# A nanobody against the phenylalanine-rich face of MJ0298

A loop phenylalanine, followed in sequence by a glycine, presents its ring on the surface of MJ0298, an uncharacterized protein from Methanocaldococcus jannaschii. It belongs to a largely hydrophobic site, addressed here by a 120-residue nanobody.

Target sequence: MKALILYKSIHHKNTEKIAKTIADELNADIYNIDKVSPDIIENYDLIGFGSGIYFGKHHKSIFKFLDKISKTNKKAFIFSTAGFPFLKSMFHKELRDKLKSKGFEILGEFCCKGYHTYGIFKLFGGLNKNHPNEDDIKKAKEFAKSILKN

Starting nanobody: QVQLVESGGGLVQPGGSLRLSCAASGFTISDYINTWVRQAPGKGPEWIAVISPNGLTWRTDSTKGRFTISRDNAKNTLYLQMTSLKPEDTALYYCAKYAVRPRDEDDDYRGPGTQVTVSS

Folding the sequences together gives this model.
């Protein structure tokens, strides 16, 4: 199974760190989603999509990319870094629905803490400083292994 | 205009109870993630509880289940029910909203806070 990871990471490289961890475990190619054309997905069987959570959902770059691709039958997984990872189900809903509408089979979803200093978090001096940490990395590796077992 | 105004704080003895209220105006509280955050003097902020638009809640383990977030959509008001209060709970308690929809004029916002003091 040939795997690709597409990510968008803006603040503190939270999501990039997680994306690289998952890519290493899957032996996947990895790109910033802004740096590749949508036709890259044709070369892969499994596509991972991930970003930080902004306004309760993934970064708009992920959705903009998906708007440009035709319906497919490929496999996908979703990942994110967030201030409140326990809300993963809510945060991932829009991307999950978008991927399903494009025909993707979603194999799994992962979310962990990331360091956030914007918006409401700025008002309180940031949230989740030093995250993602070693435990978050360990959980990301475990998630990647679970994707391989599908 | 967006406003959040906390109330219900005060001086209380250990073991006591308080219900904090946060009256929201200028927006519909159930459209946002709402939170309670506390900050004691000289300490960093601590996120106590969160409620999502569809009513999913979370609370921090550090309070050992003694605090419960809720809301009344008809009154556009957020609550924090606090029980078995301890001196370590002494802090300024803020409510805040976290935007879940992109809008040019939407900002995250917090109220001025309400003081809770737990002391004999």
């Amino acid at each position: 199974m040939k795997a690709l990871i597409l990510y968008k990471s803006i603040h503190h490289k939270n999501t990039e760190k997680i994306a690289k961890t998952i890519a290493d475990e899957l032996n996947a190619d990895i790109y910033n989603i802004d740096k590749v054309s949508p036709d890259i997905i044709e070369n892969y069987d499994l596509i991972g999509f991930g970003s930080g959570i902004y306004f309760g959902k993934h970064h708009k770059s992920i959705f903009k990319f998906l708007d440009k691709i035709s319906k497919t039958n490929k496999k996908a997984f979703i990942f994110s870094t967030a201030g409140f990872p326990f809300l993963k189900s809510m945060f991932h809903k829009e991307l999950r629905d978008k991927l399903k509408s494009k025909g993707f089979e979603i194999l799994g979803e992962f979310c962990c803490k990331g360091y956030h200093t914007y918006g409401i978090f700025k008002l309180f001096g940031g949230l989740n400083k030093n995250h993602p940490n070693e435990d978050d990395i360990k959980k990301a590796k475990e998630f990647a292994k679970s994707i391989l077992k599908n | 205009q967006v406003q959040l105004v906390e109330s219900g704080g005060g001086l209380v003895q250990p073991g006591g109870s308080l219900r904090l209220s946060c009256a929201a105006s200028g927006f519909t509280i159930s459209d946002y993630i709402n939170t309670w955050v506390r900050q004691a003097p000289g300490k960093g902020p601590e996120w106590i509880a969160v409620i999502s638009p569809n009513g999913l809640t979370w609370r921090t383990d550090s309070t050992k289940g003694r605090f419960t977030i809720s809301r009344d959509n008809a009154k556009n008001t957020l609550y924090l029910q606090m029980t078995s209060l301890k001196p370590e709970d002494t802090a300024l308690y803020y409510c805040a909203k976290y935007a879940v929809r992109p809008r040019d004029e939407d900002d995250d916002y917090r109220g001025p806070g309400t003081q809770v003091t737990v002391s004999s």

That phenylalanine, target F55, meets the binder's CDR3 loop. CDR1 and CDR2 cover target F84, F86, L87, M90 and F91, while the framework and parts of CDR3 lie against the helical residues I120, F121, L123 and F124. Numbering is sequential along each chain and follows no antibody scheme.

All structures and binding changes here are computational predictions, not experimental observations. Each mutant is made from, and compared with, the best design so far.

## V100->T

Binder V100, in CDR3, only grazes target F55 and G56. The V100->T change is predicted to be neutral for binding and is not kept. Threonine grazes the same residues, so swapping a methyl for a hydroxyl probably matters little at so loose a contact.

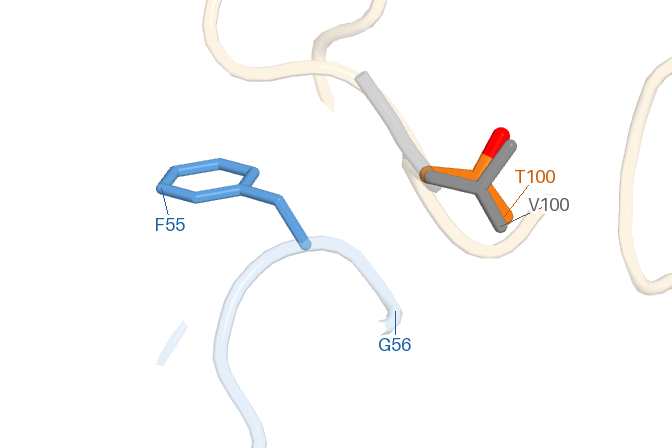
V100->T beside target F55 and G56, with the old side chain gray, the new one orange and target residues blue. These views use one predicted model apiece and draw its polar contacts as dashes; the text follows the consensus of the predictions, so the two can differ.

## W58->M

In CDR2, binder W58 rests against target F86. The model estimates that W58->M diminishes binding, so tryptophan stays. The mutant cannot be placed reliably, but a flexible methionine plausibly substitutes poorly for a broad ring against phenylalanine.

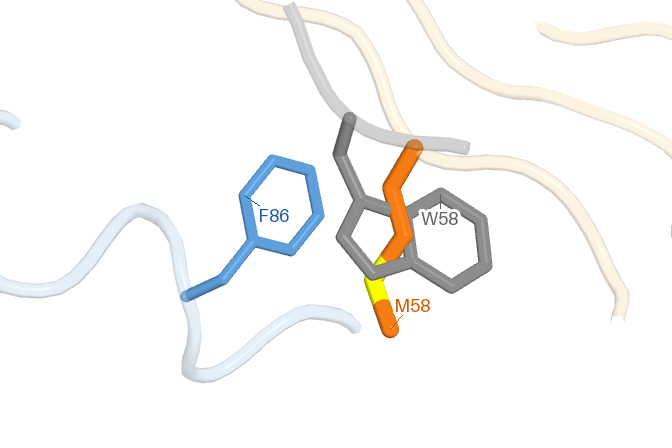
W58->M with target F86.

## R101->M

Binder R101, in CDR3, makes marginal contact with target F55. With R101->M in place, predicted binding stays level. Methionine brushes target F55 and E94, and binder V100 gains a backbone hydrogen bond to target G56, while binder R110 loses target L123. These shifts may offset each other, and arginine is retained.

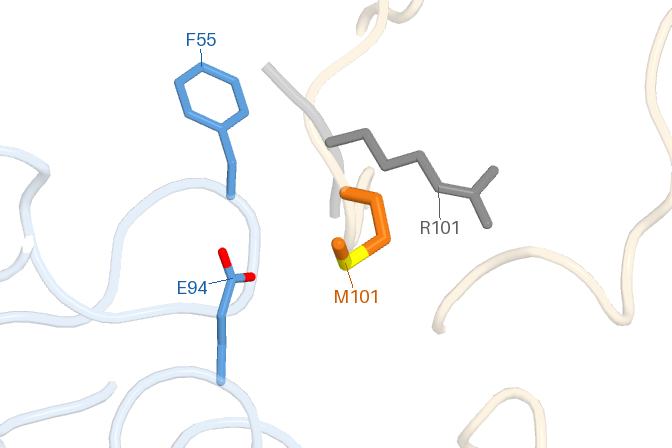
R101->M with target F55 and E94.

## V100->L and P102->E

This mutant replaces both V100, at the fringe of target F55 and G56, and its CDR3 neighbor P102, which lies against F55. The computed outcome of V100->L with P102->E is a slight improvement, and both are carried forward. Leucine remains peripheral, whereas glutamate keeps the F55 contact and forms a salt bridge with target K60. The charge pair is a plausible cause, although neither replacement is tested alone.

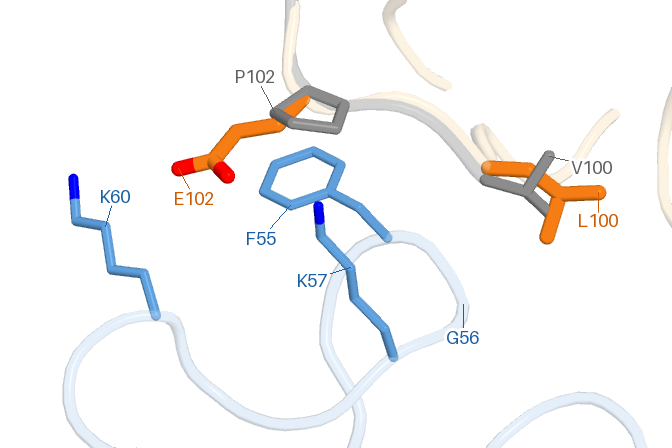
V100->L and P102->E with target F55, G56, K57 and K60.

## L100->I

The newly installed L100 skims target F55 and G56. L100->I in the binder is expected to leave affinity intact, and is not adopted. Isoleucine skims only F55; elsewhere, binder E105 reaches F55 and binder R110 loses target L123. Where the side chain branches seems unimportant here.

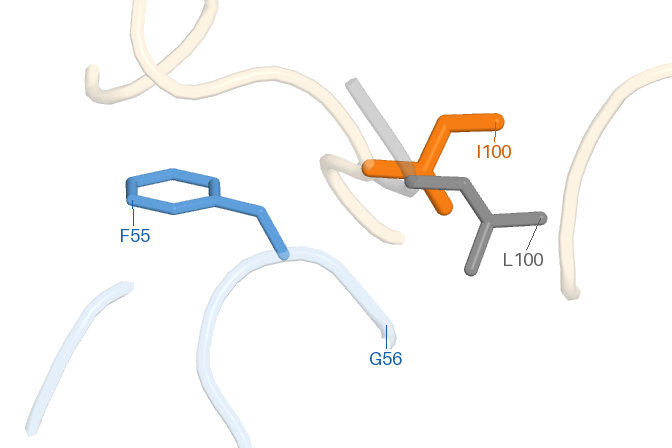
L100->I with target F55 and G56.

## W58->V

W58->V puts a small, branched side chain in place of the binder ring that meets target F86. In predicted binding, this mutant is impaired, and it is discarded. No dependable pose emerges, but the valine and methionine results together suggest that hydrophobicity alone cannot replace tryptophan's size or aromatic face.

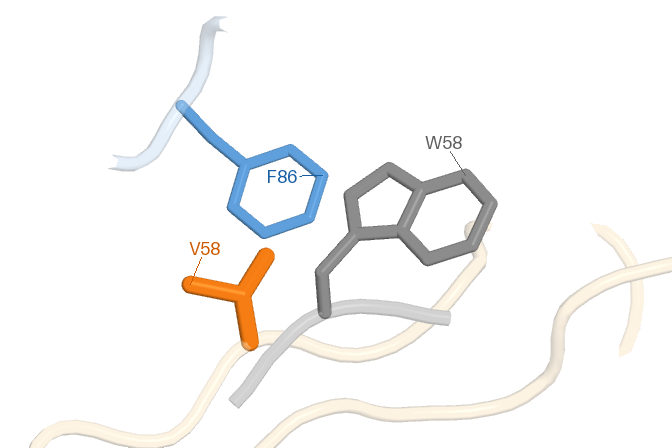
W58->V with target F86.

## I33->N and E102->Y

Binder I33, in CDR1, nestles against target L87, M90 and F91, while E102 touches target F55 and pairs with K60. The combined I33->N and E102->Y change is predicted to hurt binding severely, and both are dropped. The new contacts are too uncertain to describe. Placing a polar amide in a hydrophobic cluster and removing a salt bridge could each be costly, but their shares cannot be separated.

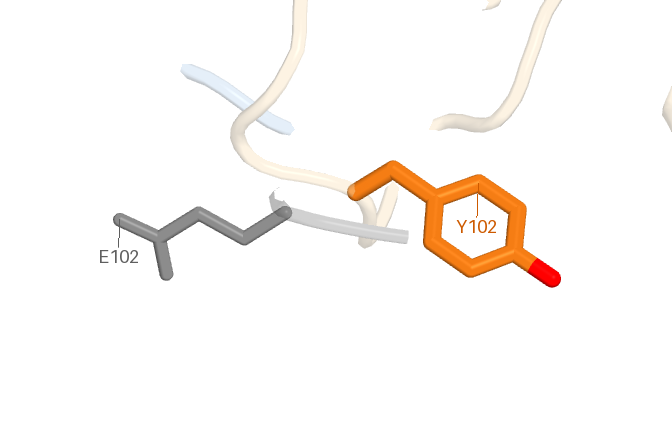
E102->Y, with the old binder laid onto the new pose and no target residue close enough to draw.

## Y98->I

Binder Y98, in CDR3, sits against target I120 and F121. The model estimates that Y98->I probably diminishes binding, so tyrosine remains. Isoleucine finds no stable contact and the pose shifts: framework W47 leaves target F121, F124 and L127 for L87, while binder P45 reaches target L127 and binder L56 reaches target K93. The tyrosine ring may help seat the framework against the target helix.

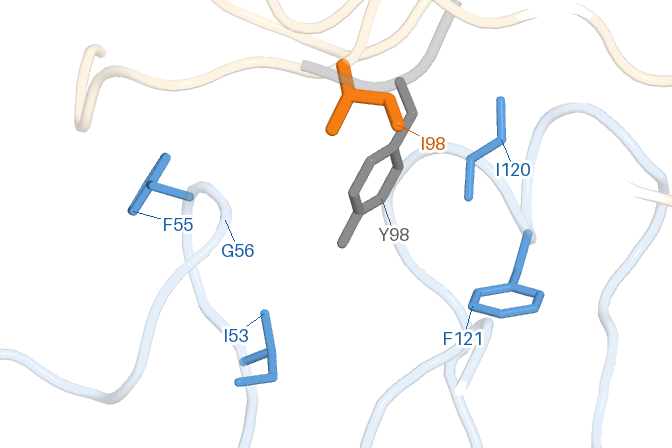
Y98->I with target I53, F55, G56, I120 and F121.

## A99->P

The next CDR3 residue, A99, contacts target F55. With A99->P in place, predicted binding rises, and this mutant becomes the best design so far. Proline touches both F55 and I120, although binder A96, Y98 and D108 lose contact with target F124, I120 and G119, respectively. Its ring may fill the space between the target side chains while stiffening CDR3 in a suitable shape.

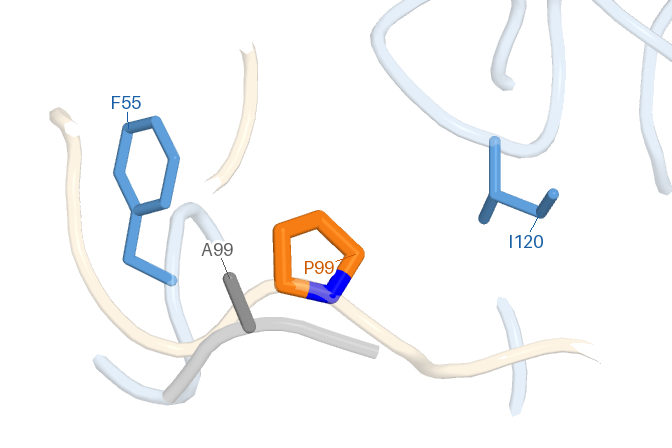
A99->P with target F55 and I120.

## Y98->V and P99->L

Binder Y98 now lies against target F84 and F121, and P99 against F55 and I120. The modelled outcome of Y98->V with P99->L is a large loss in target engagement, and neither is kept. Valine touches only I120 and leucine only F55; among other rearrangements, binder T35 loses target F84 and binder A96 loses I120. Losing aromatic packing, backbone restraint or both could account for the result.

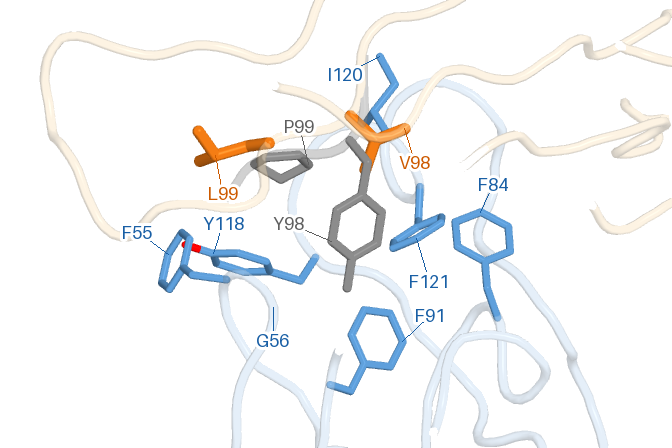
Y98->V and P99->L with target F55, G56, F84, F91, Y118, I120 and F121.

## I29->L

Binder I29, in CDR1, has no persistent contact with the target. I29->L is expected to leave affinity about the same, and is not retained. Leucine also stays off the interface, which likely explains the tolerance. Some CDR3 contacts shuffle, with binder D104 reaching target F55 as E102 leaves it.

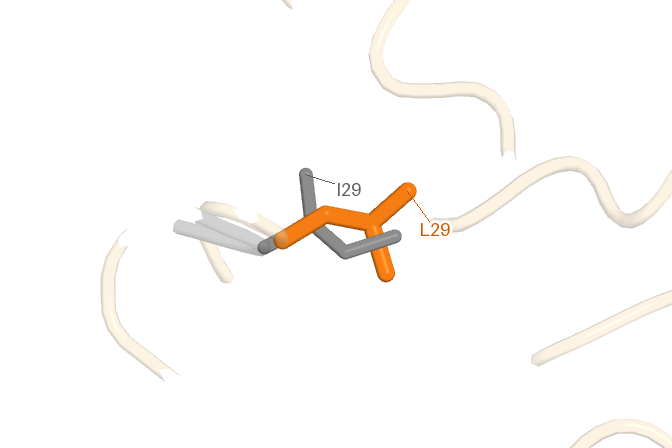
I29->L, with no target residue close enough to draw.

## R101->I

R101->I removes a positive charge from a binder position that only brushes target F55. In computed binding, the mutant is unchanged, so arginine stays. Isoleucine is similarly peripheral; binder L100 gains F55 and binder E105 hydrogen-bonds to the target G119 backbone, while P99 loses target I120. As with methionine, the side chain at 101 appears to contribute little.

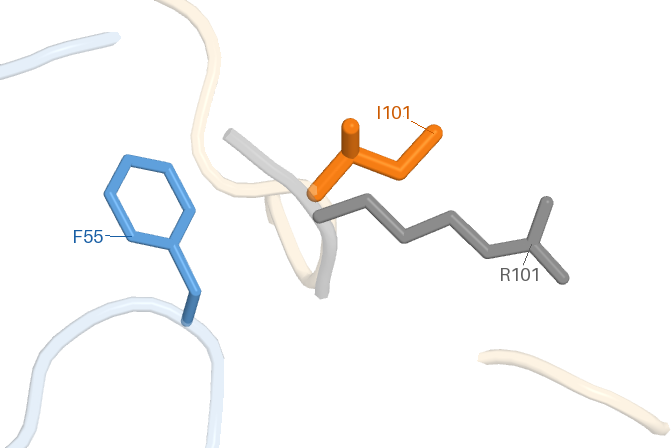
R101->I with target F55.

## T57->Y and E105->V

Binder T57, in CDR2, grazes target F86, and E105, in CDR3, leans on target F55. Together, T57->Y and E105->V are predicted to be neutral for binding, and neither is carried forward. Tyrosine still only grazes F86 and valine still leans on F55. Despite small shifts elsewhere, the new side chains seem to do much what the old ones do.

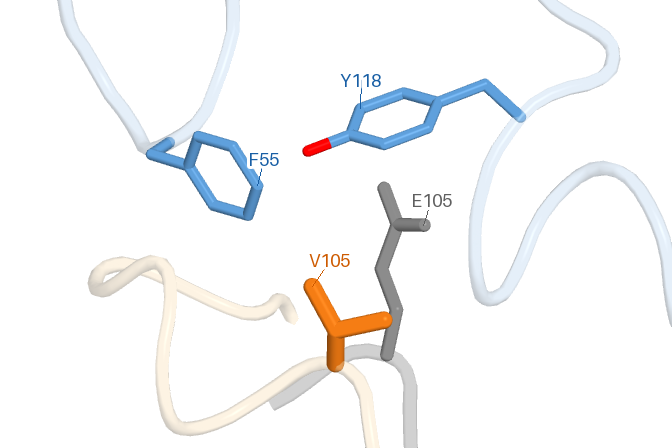
E105->V with target F55 and Y118.

## L100->M

In the best design so far, binder L100 rests on target M90. The model estimates that L100->M boosts binding slightly, and methionine is kept. It makes only light contact with target F55, G56 and M90, so the contacts do not explain the gain.

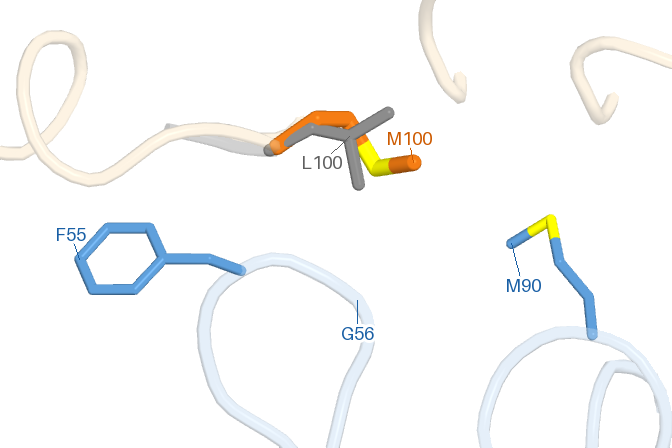
L100->M with target F55, G56 and M90.

## E105->Y

E105->Y introduces a ring where the binder's glutamate meets target F55. With tyrosine in place, predicted binding stays level, and glutamate is retained. Tyrosine contacts target F55 and Y118, and binder M100 settles against target G56. Added contact here evidently need not improve the prediction, perhaps because this part of the loop is adaptable.

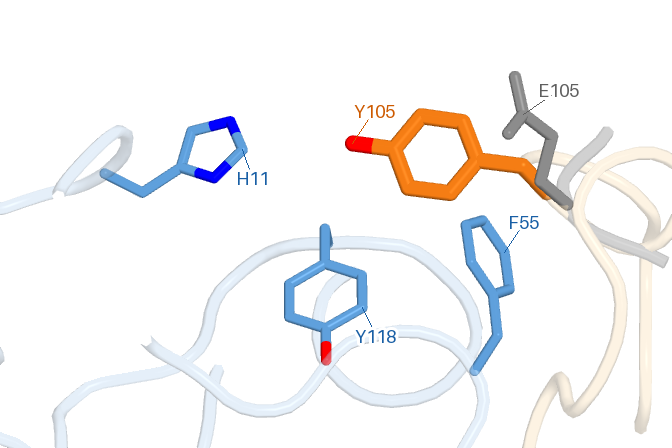
E105->Y with target H11, F55 and Y118.

## A99->P, V100->M and P102->E together

The overall best design carries these three CDR3 replacements, with position 100 reached by way of leucine. It is predicted to bind far better than the starting nanobody, and its interface is modelled with moderate confidence.

Final sequence: QVQLVESGGGLVQPGGSLRLSCAASGFTISDYINTWVRQAPGKGPEWIAVISPNGLTWRTDSTKGRFTISRDNAKNTLYLQMTSLKPEDTALYYCAKYPMRERDEDDDYRGPGTQVTVSS

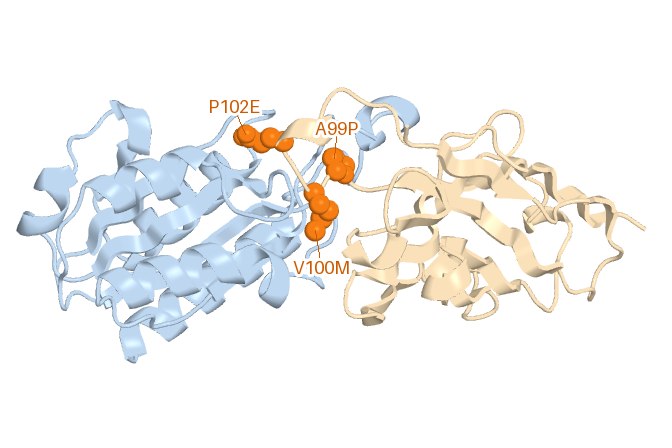
The whole final complex, with the target pale blue, the binder pale orange and side chains that differ from the start as orange spheres.

The predictions favor a broad hydrophobic binder surface. Binder I33 meets target L87, M90 and F91; binder W47 spans target F84, I120, F121, F124 and L127; and framework V37, P45, Y94 and R110 gather around target F124. Large aromatics appear preferable at binder 58, against target F86, and at binder 98, where tyrosine lies against target F84 and F121 and hydrogen-bonds to Y118.

Near target F55, the predictions favor proline at binder 99 and, slightly, methionine at 100. Glutamate is compatible with 102, although its own contribution is untested and its salt bridge to target K60 is absent from the final model. Binder positions 29, 57, 101 and 105 tolerate the replacements tried. The predictions argue against aliphatic substitutes for W58 and probably Y98, and most strongly against pairing I33->N with E102->Y or Y98->V with P99->L.